The target is a DUF2283 domain-containing protein from Rhodoferax sp.

Target sequence: MNIAYDKATDSLYIHLGDCASVASDEVTDGVVLDFDASGTLVGLDVQQAGQRVDVNNLAVQSNYAEQDDILHLRMSDKPITREVSRDWNTHIGYAADGTIVEIVLLDAKRMHRSRMVSGSHHA

Starting nanobody (both chains are numbered sequentially): EVQLVESGGGLVQPGGSLRLSCAASGRTFSIYAMGWFRQAPGKGRELVASIFWLFGGTYYPDSVEGRFTISRDNAKRMVYLQMNSLRAEDTAVYYCAALVKFRGEPLRQYWGQGTQVTVSS

Every structure and binding effect described here is a computational prediction rather than a measurement.

The predicted effect of p.Tyr32Trp on binding is unfavorable. In the starting binder, Tyr32 of CDR1 rests against target His91 and Val104 and hydrogen bonds to Glu102. Tryptophan is bulkier and lacks the hydroxyl, so it may fit poorly, although the mutant cannot be placed reliably enough to tell.

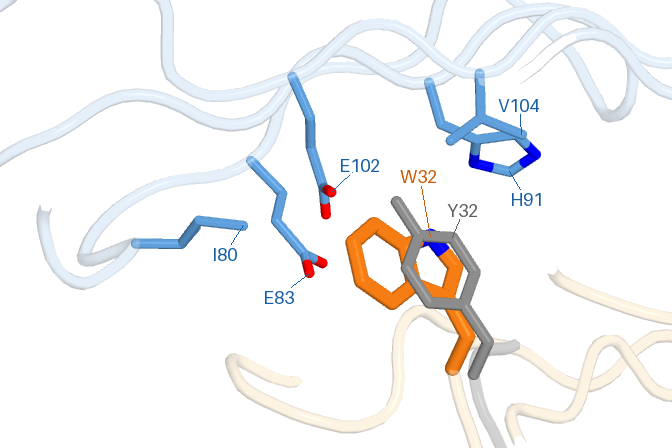
The site of p.Tyr32Trp, with the old side chain gray, the new one orange, and target residues, including His91, Glu102 and Val104, blue. Only one of the repeated predictions is pictured each time, with dashes for its possible hydrogen bonds; the text counts only contacts that most of the models share.

Probably, p.Arg108Thr leaves the binder holding the target less tightly. Arg108 in CDR3 hydrogen bonds to Gln67 in a target loop. Threonine may be too short to reach, and it removes a positive charge near target Asp68, but no dependable pose confirms either explanation.

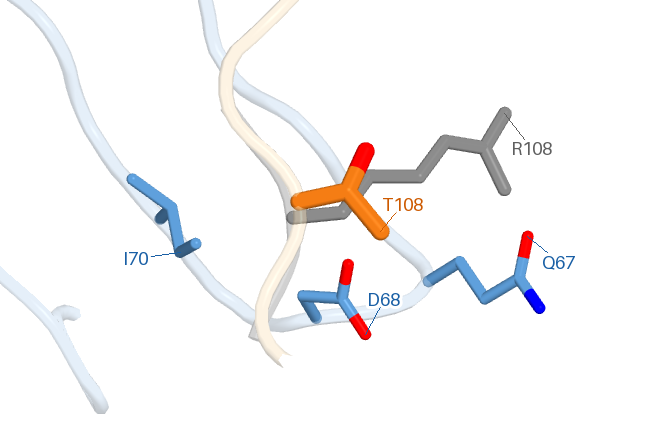
The substitution p.Arg108Thr beside target Gln67, Asp68 and Ile70.

In CDR2, p.Phe55Leu is expected to raise affinity. Phenylalanine contacts only target Thr81, whereas leucine lies along Ile80, Thr81, Arg82 and Glu83 and makes a backbone hydrogen bond to Glu83. Binder Leu54 also gains contact with target Ile80. The smaller side chain seems to let the loop settle against this strand, and the mutant becomes the current lead.

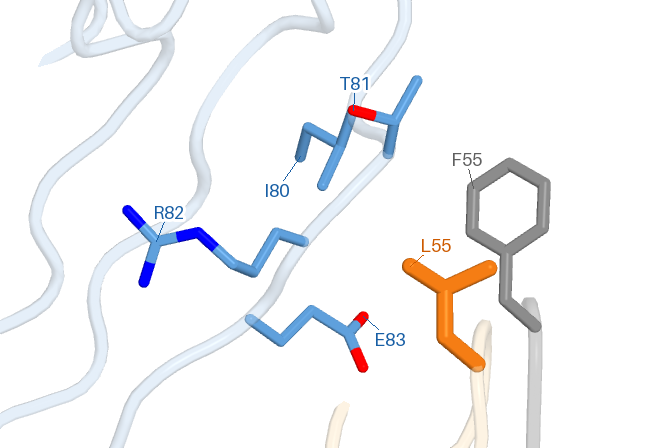
The substitution p.Phe55Leu with target Ile80 through Glu83.

For p.Ala98Val, the computed effect on binding is essentially null. Alanine at this CDR3 position only grazes target Trp88, and so does valine. The added methyl groups find nothing more to hold, and the current lead keeps alanine.

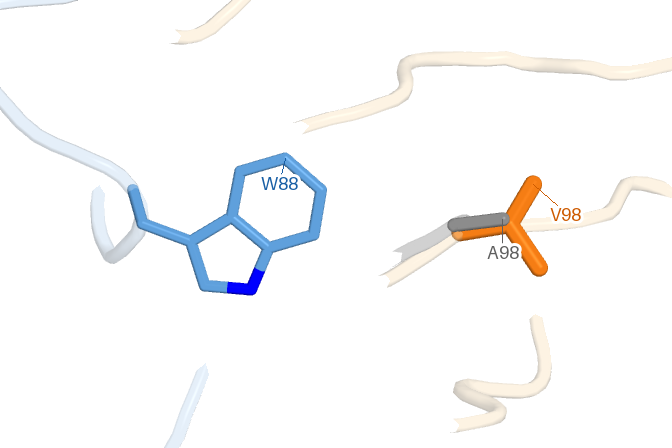
The substitution p.Ala98Val near target Trp88.

The double mutant p.Tyr59Thr/p.Leu99His probably binds much less tightly. Tyr59 in CDR2 lies against target Arg86 and Asp87 and hydrogen bonds to the Arg86 backbone, while Leu99 in CDR3 sits among target Trp88, His91 and Leu106. Threonine shortens the first side chain, and histidine brings polarity to a largely hydrophobic cluster. The mutant has no trustworthy pose, and either change could be responsible.

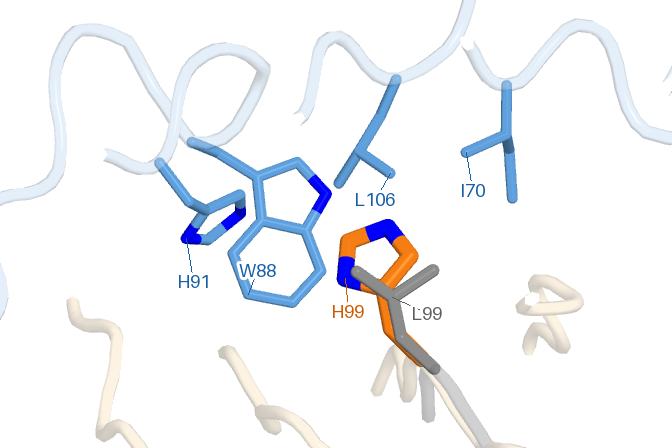
The substitution p.Leu99His among target Ile70, Trp88, His91 and Leu106.

In CDR3, p.Arg103Pro is expected to leave affinity about intact. Neither residue makes a lasting contact with the target, which may explain why losing a charge and stiffening the backbone matter so little. The substitution is not retained.

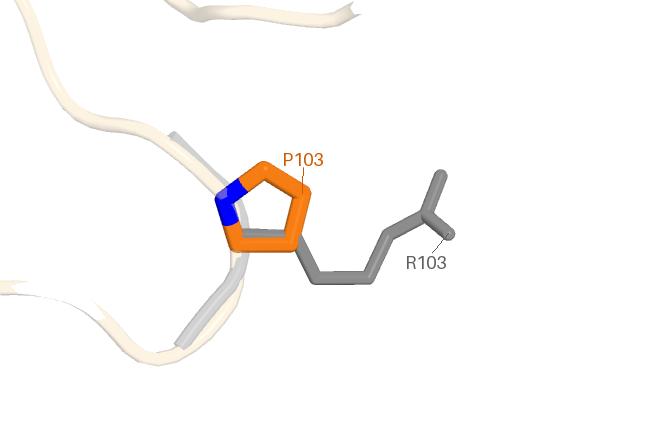
The substitution p.Arg103Pro, with no target residue near enough to draw.

The modelled effect of p.Gly35Asp/p.Leu107Ile on binding is unfavorable. Gly35 in CDR1 brushes target Trp88, whereas aspartate brushes His91 and Leu106. In CDR3, Leu107 contacts target Ile70, His72 and Val104, and isoleucine keeps only the last two. Binder Ala33 and Phe37 lose target Trp88, and binder Leu47 loses Asp87.

New polar contacts, from binder Arg45 to target Asp107 and binder Arg108 to target Gln67, appear not to compensate, and binder Lys101 approaches the like-charged target Arg74. Aspartate may disturb the packing around the tryptophan, but the two substitutions cannot be separated.

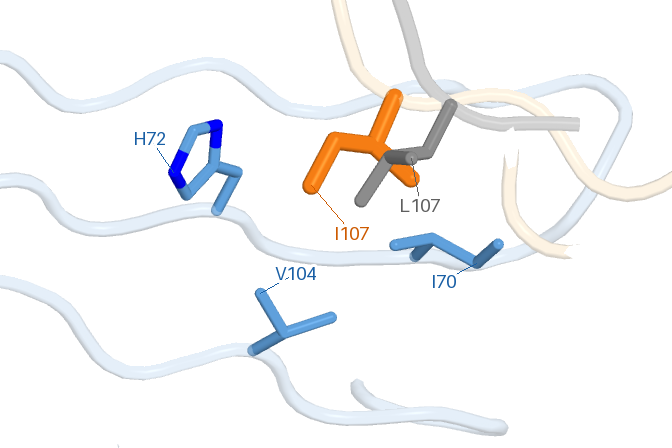
The substitution p.Leu107Ile beside target Ile70, His72 and Val104.

Probably, p.Tyr32Ile/p.Gly35Asp leaves the binder attached far less tightly. Isoleucine cannot reproduce the hydrogen bond from binder Tyr32 to target Glu102, and aspartate again puts a charge where glycine adjoins target Trp88. The mutant's position on the target is uncertain. The result agrees with a preference for tyrosine at binder position 32 without isolating it.

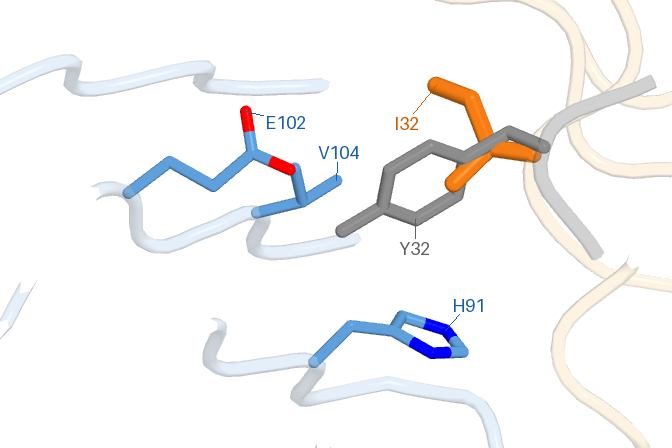
The substitution p.Tyr32Ile, overlaid on the earlier design's pose, with target His91, Glu102 and Val104.

The substitution p.Tyr59Arg is expected to preserve affinity. Tyrosine contacts target Arg86 and Asp87 and bonds to the Arg86 backbone. Arginine shifts its packing to Ser85 and Arg86 and bonds to both backbones, while binder Leu47 loses target Asp87. Either long hydrogen-bond donor seems to serve, and the current lead keeps tyrosine.

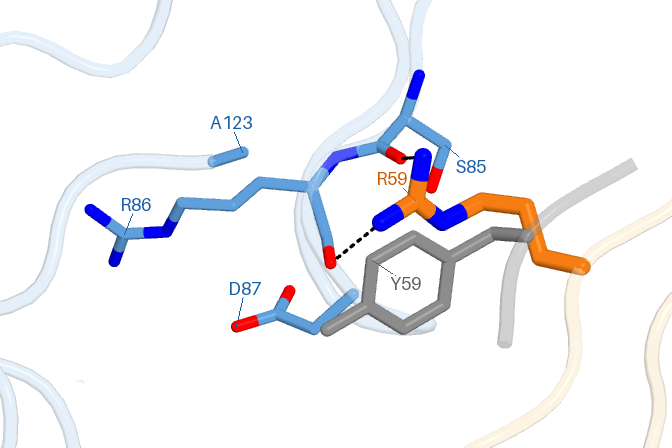
The substitution p.Tyr59Arg with target Ser85, Arg86 and Asp87.

On its own, p.Gly35Tyr has an unfavorable predicted effect on binding. Where glycine merely skims target Trp88, tyrosine presses against His91 and Leu106 and hydrogen bonds to His91. CDR3 also gains contacts with target Asn63, Asp68 and Ile70. However, binder Ala33 and Ser50 lose target Trp88, and binder Leu47 loses Asp87. Since the posed aspartate mutant also loses packing on the tryptophan, glycine may be valuable for the room it leaves.

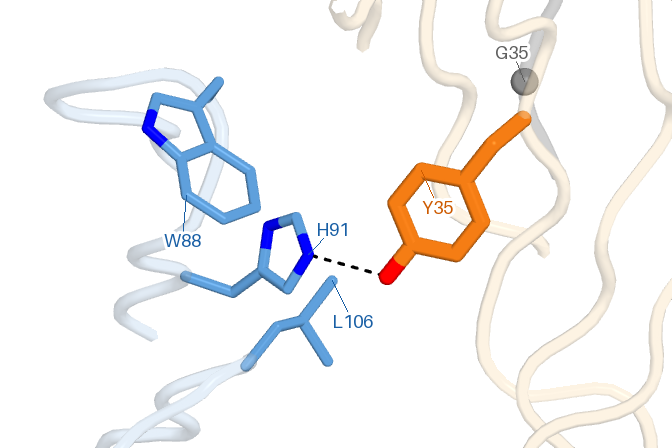
The substitution p.Gly35Tyr among target Trp88, His91 and Leu106.

With p.Leu54Asn, the binder probably holds the target more tightly. Leucine at this CDR2 position contacts target Ile80, whereas asparagine only just reaches Glu83. The contacts do not explain the gain, although a polar residue may suit this margin of the interface. This mutant is now the current lead.

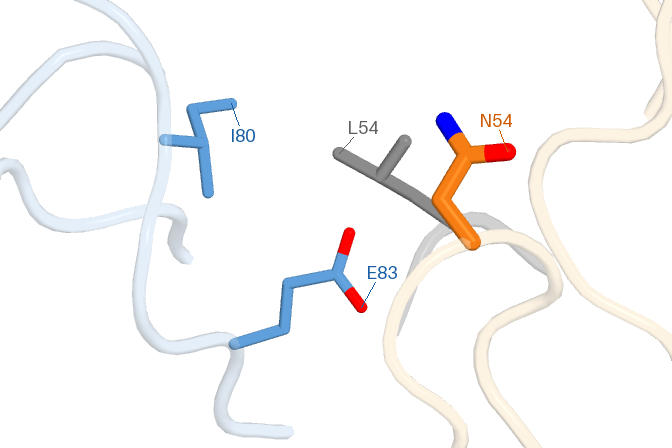
The substitution p.Leu54Asn near target Ile80 and Glu83.

Together, p.Phe52Leu/p.Gly57Ser are expected to raise affinity. Both lie in CDR2. Phe52 contacts target Glu83, Val84, Ser85 and His91, and leucine keeps all but Ser85. Gly57 has no consistent partner, whereas serine rests on target Glu83 and hydrogen bonds to its backbone. Binder Leu55 gives up target Ile80. A closer fit to the strand is plausible, though this comparison cannot divide the credit. Both substitutions enter the current lead.

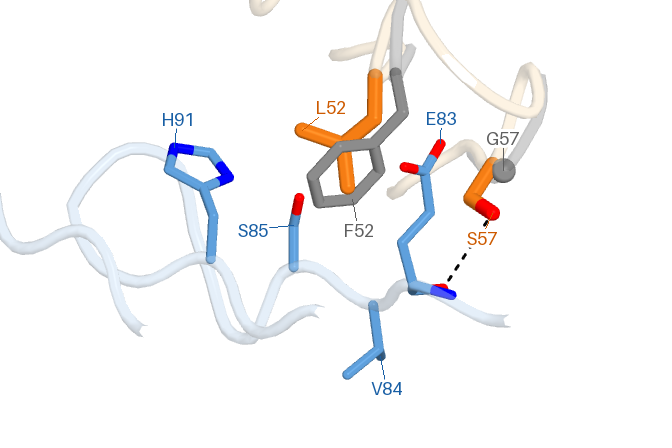
The substitutions p.Phe52Leu/p.Gly57Ser with target Glu83, Val84, Ser85 and His91.

The computed effect of p.Gly56Asn/p.Pro106Thr on binding is unfavorable. At position 56 in CDR2, both residues scarcely meet target Glu83. In CDR3, Pro106 sits against target Ala65, while threonine only skims Asn63 and Ala65. Binder Asn54 gains a hydrogen bond to target Glu83 and Leu55 regains Ile80, but binder Leu52 loses Val84, and Ser57 bonds to the Glu83 side chain in place of its backbone. Either substitution might reshape its loop, since glycine and proline both strongly influence backbone geometry.

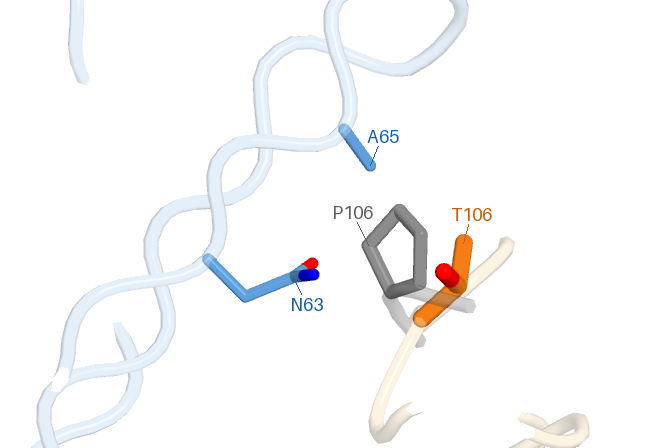
The substitution p.Pro106Thr beside target Asn63 and Ala65.

The reversion p.Leu52Phe probably leaves the binder holding on less tightly. Phenylalanine adds target Ser85 to the leucine's contacts with Glu83, Val84 and His91, and binder Leu55 recovers target Ile80. Binder Ser57, however, loses its bond to the target Glu83 backbone and bonds to that residue in other ways. Leucine is therefore favored in its own right when Ser57 is present, perhaps because the ring displaces the loop.

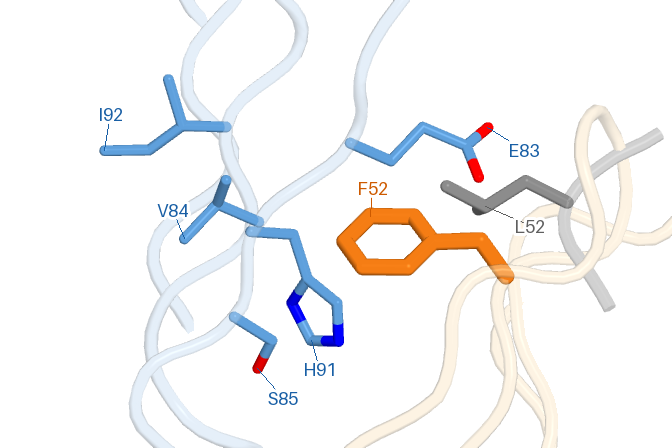
The substitution p.Leu52Phe with target Glu83, Val84, Ser85, His91 and Ile92.

At the same position, p.Leu52Tyr is expected to lower affinity sharply. Tyrosine keeps the leucine's contacts, adds target Ser85, and hydrogen bonds to His91 and the backbones of Val84 and Ile92. Other contacts are also gained, including binder Tyr32 packing on target Glu102. Yet binder Leu55 loses its backbone hydrogen bond to target Glu83, and Ser57 again trades the Glu83 backbone for the side chain. Both aromatic residues thus seem to upset the alignment of CDR2, and burying a hydroxyl may add to the cost.

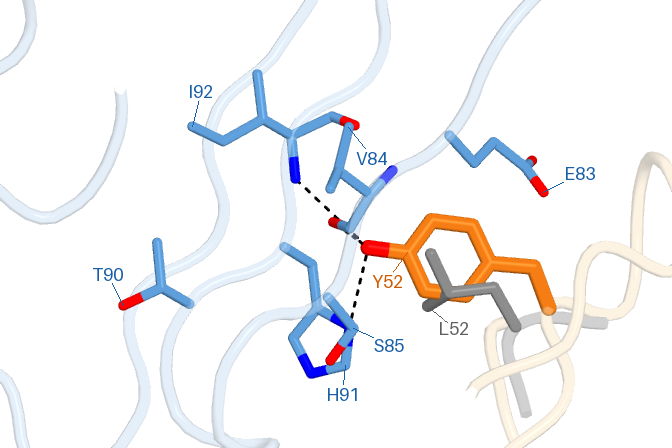
The substitution p.Leu52Tyr with target Glu83, Val84, Ser85, His91 and Ile92.

The best design overall carries p.Phe52Leu/p.Leu54Asn/p.Phe55Leu/p.Gly57Ser, all in CDR2. Its interface is modelled with confidence, and its predicted binding is far better than that of the starting nanobody.

Final sequence: EVQLVESGGGLVQPGGSLRLSCAASGRTFSIYAMGWFRQAPGKGRELVASILWNLGSTYYPDSVEGRFTISRDNAKRMVYLQMNSLRAEDTAVYYCAALVKFRGEPLRQYWGQGTQVTVSS

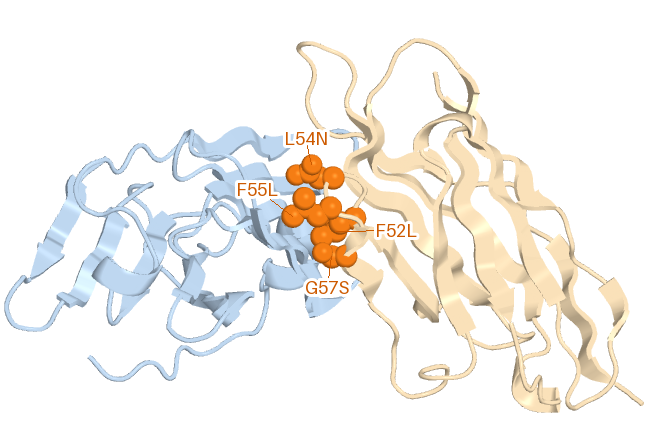
The final complex, with the target pale blue, the binder pale orange, and side chains that differ from the start as orange spheres.

The predictions favor a binder that surrounds target Trp88, here with Ala33, Phe37, Leu47, Ser50, Ala97, Leu99 and a hydrogen bond from Gln109, while position 35 remains glycine. Along the target strand from Thr81 to Asp87, they favor leucine over aromatic residues at binder positions 52 and 55, asparagine at 54, and a long donor such as tyrosine or arginine at 59. Binder Ser57 bonds to the target Glu83 backbone, although its separate contribution is untested.

Elsewhere, the models favor binder Tyr32 against target His91, Glu102 and Val104, and binder Arg108 beside target Gln67 and Asp68, forming a salt bridge with the latter in the final complex. Binder Pro106 and Leu107 supply nonpolar contact with target Ala65, Ile70 and Val104, but are changed only in double mutants. Binder positions 98 and 103 tolerate the substitutions tried. The predictions discourage bulk, and possibly charge, at binder position 35, aromatic rings at 52, and extra contacts gained at the expense of packing on target Trp88 or the backbone-mediated hydrogen bonds to target Glu83.